# Shaping a minibinder for desulfoferrodoxin

The target is desulfoferrodoxin from Nitrospinota, possibly a single domain of the protein. Its site is mostly loops, with exposed hydrophobic residues such as L35, L50 and I135 among polar and charged neighbours.

Target sequence: MARGLLATAGLLVLNPLKNAFAENYAASKAEPDLLARINRAKDPGTLRGLEVGHAPQIKSPDAVKAGEPFEVEVAVGQKLHEMIPTHYIDWIDLYAGEIFLTKMVLTPNLTQPVFKTMLVLRESAALRAVEHCNIHGLWEGTKRIEVV

The starting binder has 70 residues, forming two helices joined by a long loop: MSEELRRAQYEHREFLLEVFAKQGLEVGPYDPDNPDGPDGQDPPIASVPFTPEEQATLREKMERIQRLLQ

The predicted pose of the binder on its target:
Amino acid sequence: MARGLLATAGLLVLNPLKNAFAENYAASKAEPDLLARINRAKDPGTLRGLEVGHAPQIKSPDAVKAGEPFEVEVAVGQKLHEMIPTHYIDWIDLYAGEIFLTKMVLTPNLTQPVFKTMLVLRESAALRAVEHCNIHGLWEGTKRIEVV
Amino acid sequence: MSEELRRAQYEHREFLLEVFAKQGLEVGPYDPDNPDGPDGQDPPIASVPFTPEEQATLREKMERIQRLLQ
Repeated sequence: MARGLLATAGLLVLNPLKNAFAENYAASKAEPDLLARINRAKDPGTLRGLEVGHAPQIKSPDAVKAGEPFEVEVAVGQKLHEMIPTHYIDWIDLYAGEIFLTKMVLTPNLTQPVFKTMLVLRESAALRAVEHCNIHGLWEGTKRIEVV
Repeated sequence: MSEELRRAQYEHREFLLEVFAKQGLEVGPYDPDNPDGPDGQDPPIASVPFTPEEQATLREKMERIQRLLQ
């Protein structure tokens, strides 16, 4: 981790787990900062432009019981993104808060940018789906799930 | 993700942007305050013609990415 990213007196290096999310997406020296920036829909309730095909959509219950498995579907995007070698989604990550859960690696022509998985939560969390488009970079969508 | 995989993805994207630019297609950074602006809709990149040499380069770059994913 570059010290410049953690510019104040070590306070930004207080929790390695909290920093894992940022480190997973940090650009290498050969990668431009544009690909490291995470894009988000301005208004998730009303998607426009590039947001329609890129903002990840999370389908799940709004509330779940602690310790009880539930299904989550993640799709990129509201209109499924094309999957051709010149323009495709190469992977989708899923997090609960800052905790990495799973990654789907995609193959152009042969896979679609959507998956389902079973999750268990013991406390309320924001699910965070992050996808990478080979042309349009990183995009995040979120959904809060309450544990009752 | 390995640093080599990220570099391969970067090089693949840079190659594609060069091909798109020859066809007058410009890709810029996304602006959340203007999602309908010049960069606010998907360009018609699925219709961009590739020369046989460009197709061979595309295959090489895709194969490298696939090897690095294994």

Every structure and binding outcome here comes from computational prediction, not measurement. Each trial makes one or more swaps in the parent sequence, meaning the best binder so far, and is compared with it.

## The two helices

What happens with H12Q/G40N/L58F/M62I, spread over both helices and the loop? The modelled interaction gets much weaker. In the parent, the binder's H12 rests against the target's N134, G40 makes a backbone hydrogen bond with L50, and L58 and M62 cover P85, with M62 also reaching Y88 and P108. The variant has no reliable placement, and no single swap can be blamed.

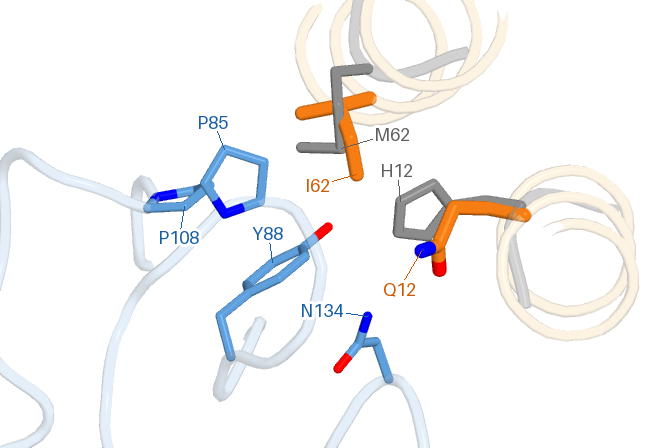
M62I and H12Q on the earlier pose near P85, Y88, P108 and N134, with old side chains gray, new ones orange and target residues blue. Only one of the repeated predictions is pictured each time, with dashes for its possible hydrogen bonds; the description keeps to bonds found in a majority of the models.

Does F20M/M62L, one swap in each helix, change the picture? This variant is expected to be a weaker binder. It docks differently: binder position 20 moves from the target's I135 to T86, and position 62 leaves P85, Y88 and P108 for D90 and W91. Both swaps keep hydrophobic character, so shape may matter here too.

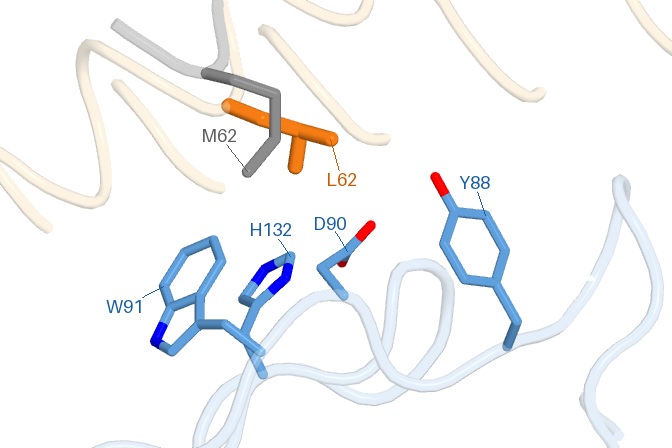
M62L near the target's Y88, D90, W91 and H132, with the old binder laid onto the new pose.

And E18S, in helix 1? The modelled interaction gets stronger, and S18 joins the parent sequence. Neither glutamate nor serine touches the target consistently, so the contacts do not explain the gain.

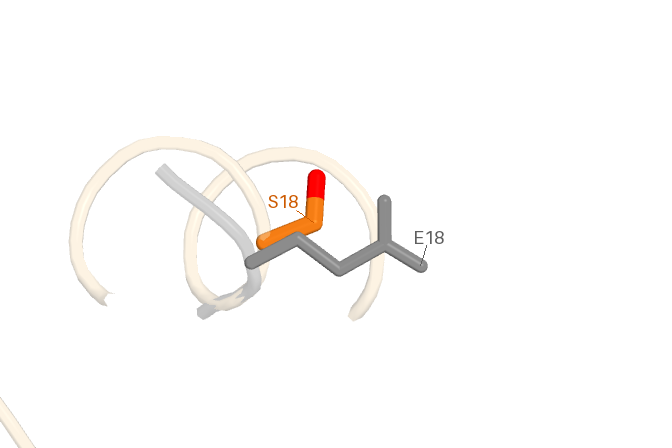
E18S, with no target residue close enough to draw.

What about L16D, in the same helix? A much weaker binder is expected. The binder's L16 lies against the target's T86 and I135, whereas the aspartate variant finds no dependable pose. Burying a carboxylate against isoleucine means stripping away its water with little in return, a likely cause of the loss.

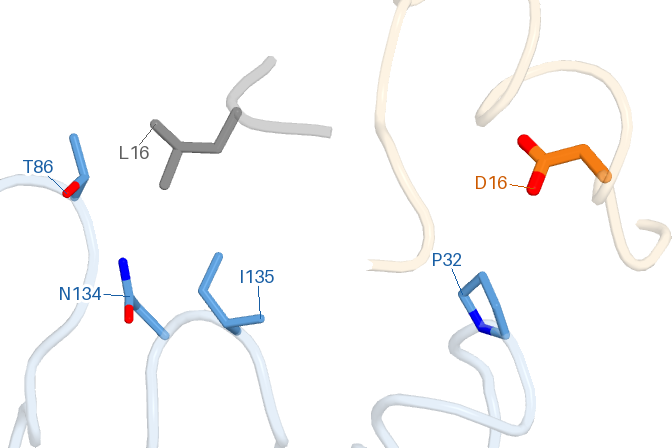
L16D on the earlier pose, near the target's P32, T86, N134 and I135.

## The long loop and the helices beside it

How does the loop take G28L/D36V? The modelled interaction is about as strong as before, and the parent stays. The binder's new L28 grazes the target's H136, while V36 replaces a salt bridge to R48 with simple packing. The pose shifts, and binder L58 leaves the target's P85. The salt bridge seems dispensable, though gains and losses could be cancelling.

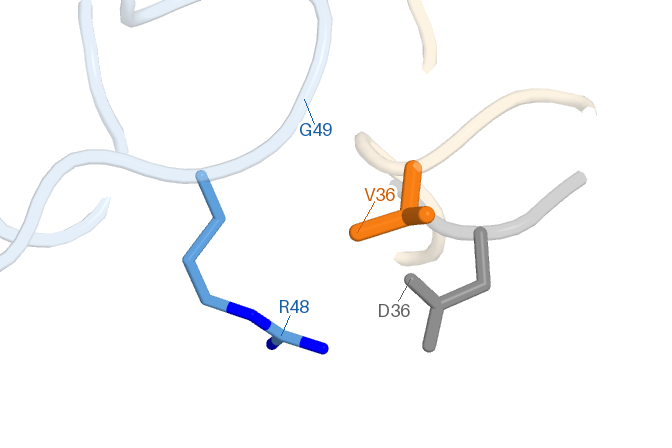
D36V near the target's R48 and G49, with the old binder laid onto the new pose.

What comes of R13M/Y30F/Q41L/I45M? The modelled interaction weakens. The binder adopts a different pose, in which M13 still touches the target's L35 and I135 but lacks arginine's hydrogen bond to the I135 backbone. Binder F30, without tyrosine's hydroxyl, keeps the target's L50 but loses W139 and the hydrogen bond to E51. Binder positions 41 and 45 move toward the target's T86. The lost hydrogen bonds may contribute, but no swap is isolated.

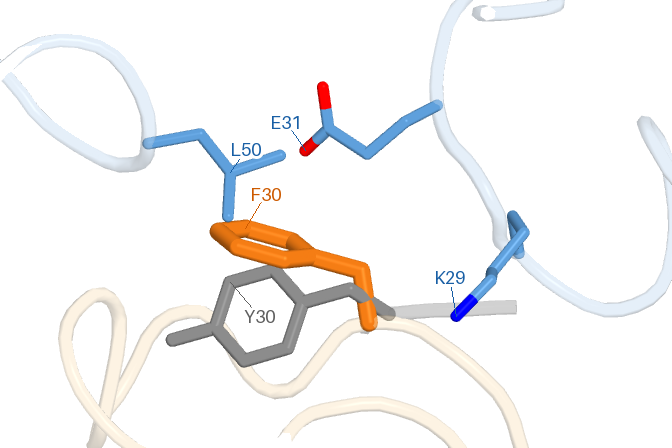
Y30F near the target's K29, E31 and L50, with the old binder laid onto the new pose.

How does L16K/M62Q fare? It is expected to be a much weaker binder. The parent's hydrophobic contacts, from L16 to the target's T86 and I135 and from M62 to P85 and P108, give way to no convincing pose. Together with L16D, this suggests that position 16 dislikes either charge, although M62Q may share the blame.

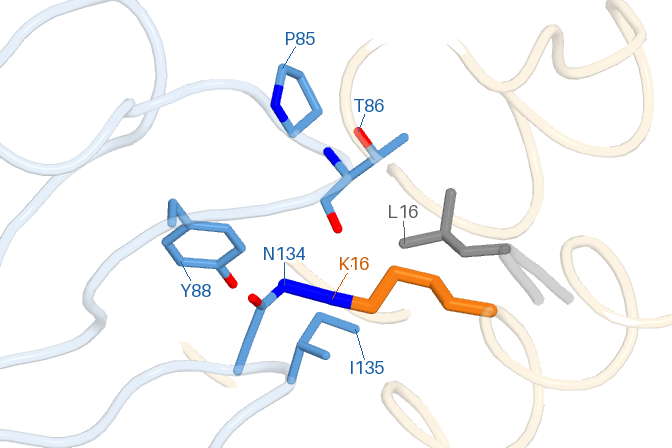
L16K near the target's P85, T86, Y88, N134 and I135.

Does D31A, in the loop, make a difference? The modelled interaction gets weaker. The binder's D31 has no lasting target contact, while A31 meets the target's R37. As the pose shifts, the neighbouring binder Y30 leaves the target's E51 and W139 for L35, H136 and G137. The aspartate may help shape the loop so that Y30 sits in place.

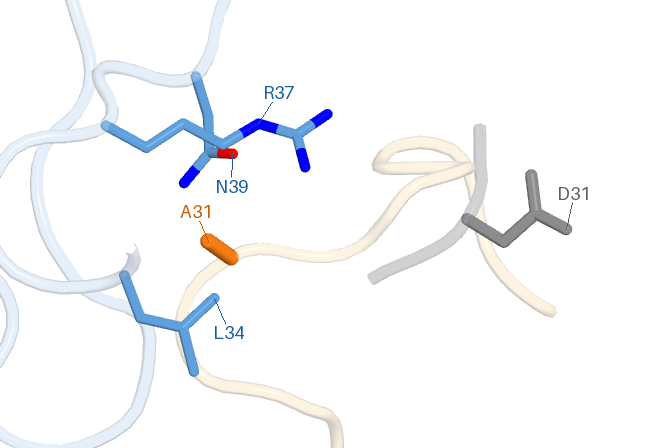
D31A near the target's L34, R37 and N39, with the old binder laid onto the new pose.

What about D39Y, further along the loop? This is expected to be a stronger binder, and Y39 is carried forward alongside S18. The pose shifts, but old and new side chains both merely brush the target's L50, leaving the gain without a clear explanation.

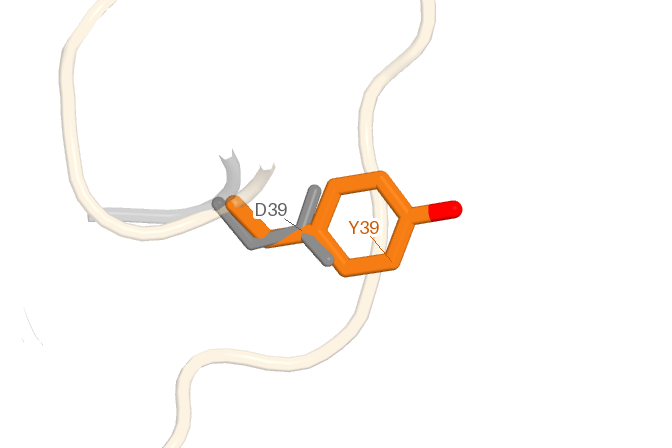
D39Y with the old binder laid onto the new pose and no target residue close enough to draw.

## The helix faces, loop and chain ends

What does H12R do in helix 1? The modelled interaction becomes much weaker. The binder's H12 forms a hydrogen bond with the target's N134, and with arginine no trustworthy pose emerges. The longer, charged side chain may be hard to accommodate among this parent's other residues.

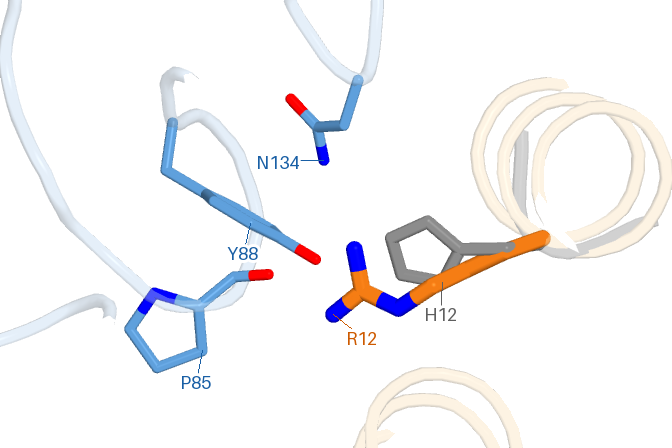
H12R on the earlier pose, near the target's P85, Y88 and N134.

How about I45Q/L69F, in the loop and near the end of helix 2? Predicted binding is much weaker. The binder's I45 rests on the target's H87, but Q45 finds no steady partner. In a different pose, binder F69 leaves the target's V105 for I38, W91, Y95, V130 and L138. A well-surrounded aromatic ring does not by itself make a better design.

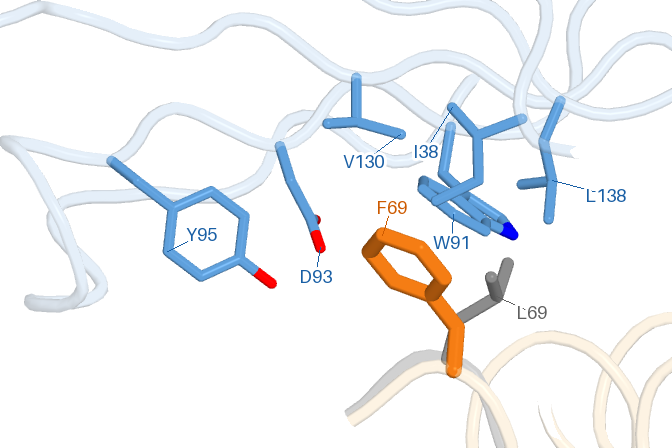
L69F near the target's I38, W91, D93, Y95, V130 and L138, with the old binder laid onto the new pose.

What does G40N do by itself? The modelled interaction keeps roughly the same strength, so the parent retains glycine. The binder's N40 preserves the backbone hydrogen bond to the target's L50, plausibly because asparagine tolerates many of glycine's backbone shapes. Binder M1 and R6 gain hydrogen bonds around the target's N24, while Y30 loses one to the R48 backbone. The first trial's loss thus probably involved its other swaps, though that parent differed.

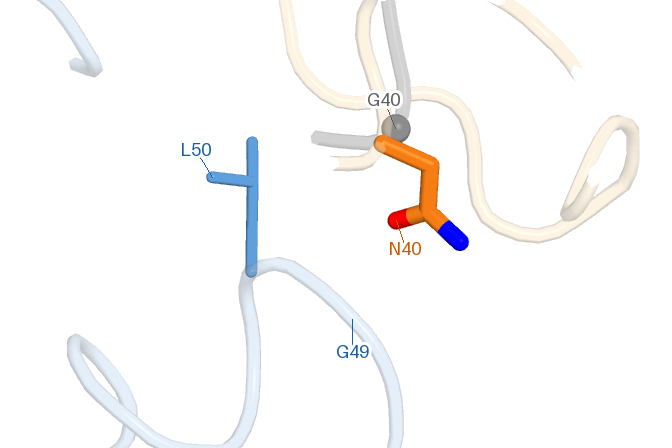
G40N near the target's G49 and L50.

Where does F20V/P29I/L58E/L69F lead? The variant is expected to be a far weaker binder. The parent's F20, P29 and L69 sit on the target's I135, L34 and V105 respectively, and its L58 skims P85 and T86. The variant has no settled pose. Shrinking F20, freeing the backbone at P29, charging position 58 or enlarging L69 could each contribute.

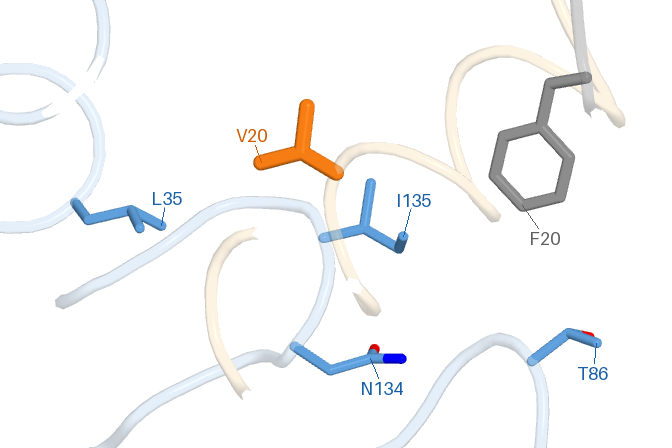
F20V on the earlier pose, near the target's L35, T86, N134 and I135.

Does M1L, at the binder's N-terminus, matter? The modelled interaction gets much weaker. Methionine only grazes the target's W91, and leucine loses that touch as the pose shifts. So faint a contact hardly accounts for so large a drop.

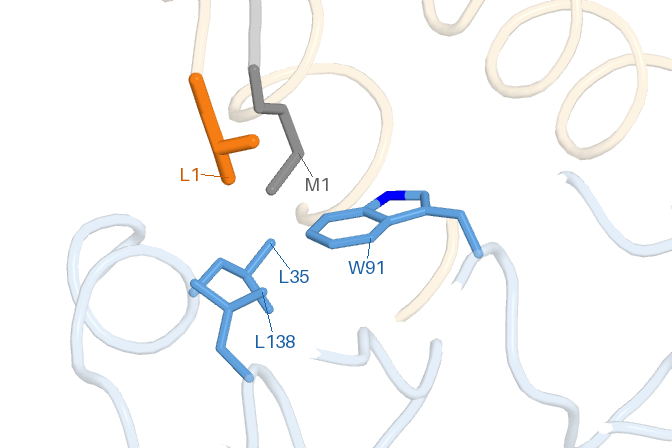
M1L near the target's L35, W91 and L138, with the old binder laid onto the new pose.

## The loop facing the target's L50 and E51

What follows from V27L/G40Y? A much weaker binder is predicted. Binder position 27 loosens its hold on the target's I135, and Y40 lies against H136 without the backbone hydrogen bond to L50. The pose shifts, and despite fresh contacts elsewhere, binder Y30 loses its bond to the target's R48 backbone. Since asparagine is tolerated at 40, the ring's bulk or V27L may be the trouble.

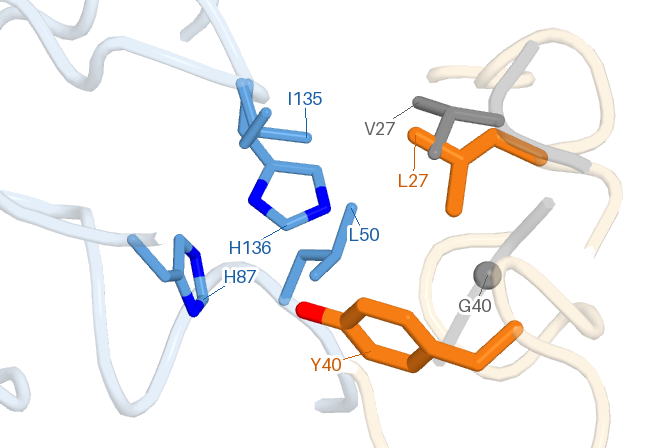
G40Y and V27L near the target's L50, H87, I135 and H136, with the old binder laid onto the new pose.

And L17Q/Y30R? Here the modelled interaction weakens sharply. The binder's L17 has no regular target partner, but its Y30 nestles against the target's L50, E51 and W139 and forms hydrogen bonds with R37, R48 and E51. No reliable pose remains. Arginine probably cannot reproduce the ring's fit, though L17Q might also disturb the binder's fold.

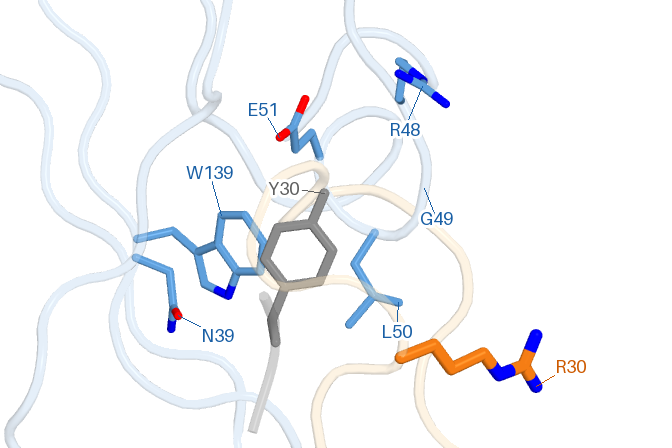
Y30R on the earlier pose, near the target's N39, R48, G49, L50, E51 and W139.

What about E14K/S18K/Y30R/D42E? This variant is expected to bind much more weakly. Again there is no dependable pose. The binder's E14 and S18 have no steady target contacts, and D42 only skims the target's L50, H54, H87 and H136. That leaves Y30R, shared with the previous trial, as the leading suspect, although it is never tested alone.

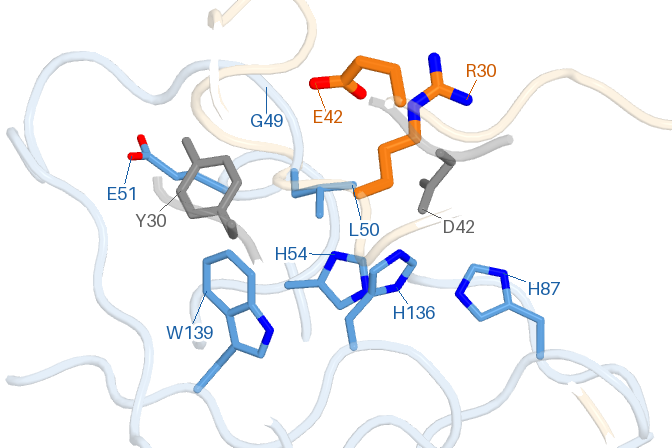
Y30R and D42E on the earlier pose, near the target's G49, L50, E51, H54, H87, H136 and W139.

## The helices facing the target's L35 and Y88

What happens with H12R/M62T? The modelled interaction gets stronger, and both swaps enter the parent sequence. The binder's R12 rests on the target's N134, forms a hydrogen bond with Y88 and makes a salt bridge with D90. Binder T62 only brushes Y88, where methionine covered P85, Y88 and P108. Meanwhile, binder Q9 moves its hydrogen bond from the target's D90 to W91, and L58 settles on T86. H12R alone does badly in the same parent, so the smaller threonine may make room for arginine. M62T is not tested alone.

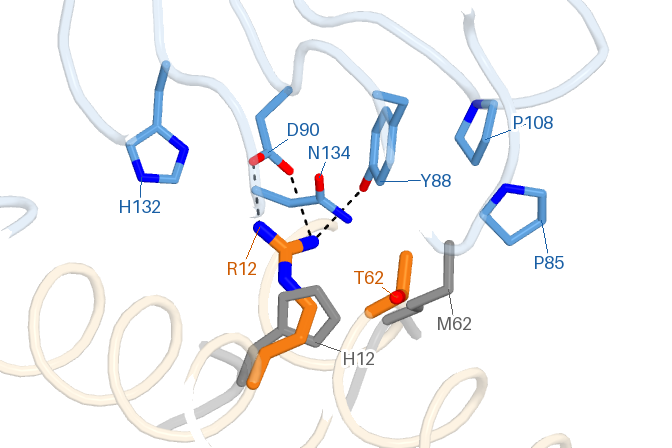
H12R and M62T near the target's P85, Y88, D90, P108, H132 and N134.

How does Q9L/Y10L/R13Y/I45T fare? It is expected to be a stronger binder and becomes the parent sequence. In a shifted pose, the binder's L9 trades a hydrogen bond to the target's W91 for packing against L35 and W91, while keeping H132. Binder L10 moves from the target's P32 to L34 and L35, and Y13 covers L34 and I135, giving up arginine's bond to the I135 backbone. Binder T45 leaves the target's H87 to form a hydrogen bond with T86. A more continuous hydrophobic face on helix 1 plausibly helps, but the credit belongs to the set.

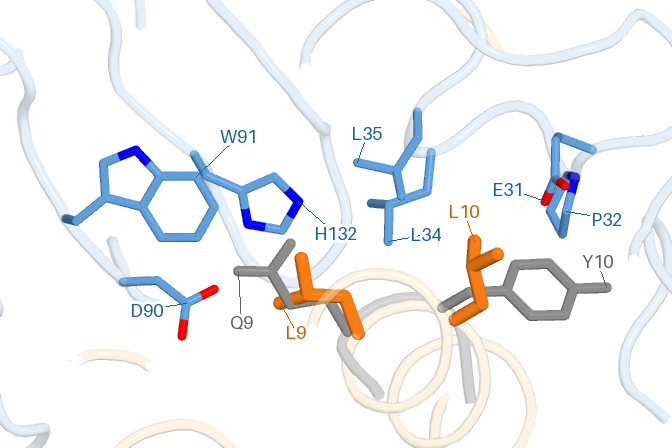
Y10L and Q9L near the target's E31, P32, L34, L35, D90, W91 and H132, with the old binder laid onto the new pose.

## What the target asks of a binder

The best design carries Q9L/Y10L/H12R/R13Y/E18S/D39Y/I45T/M62T. It has a confidently modelled interface and is expected to be a much stronger binder than the start.

Its sequence: MSEELRRALLERYEFLLSVFAKQGLEVGPYDPDNPDGPYGQDPPTASVPFTPEEQATLREKTERIQRLLQ

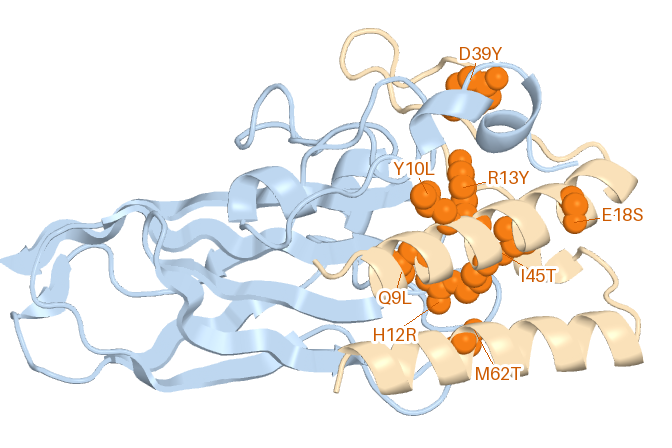
The final complex, with the target pale blue, the binder pale orange and side chains that differ from the start as orange spheres.

The predictions favor a hydrophobic face on helix 1, with the binder's L9, L10, Y13, L16 and F20 covering the target's L34, L35, T86, W91 and I135. Beside it, binder R12 reaches the target's Y88 and D90, an arrangement favored with T62 but not with M62. On helix 2, binder L58 covers the target's P85 and T86, and L69 meets W91 and V105.

In the binder's loop, they favor tyrosine at 30 against the target's L50, E51 and W139, glycine or asparagine at 40 for the backbone bond to L50, and threonine at 45 facing T86. They also favor the binder's M1, S18, D31 and Y39, despite little direct contact. They argue against charge at binder position 16 and, on evidence from combined swaps only, against replacing Y30 or putting a bulky ring at 40 or 69.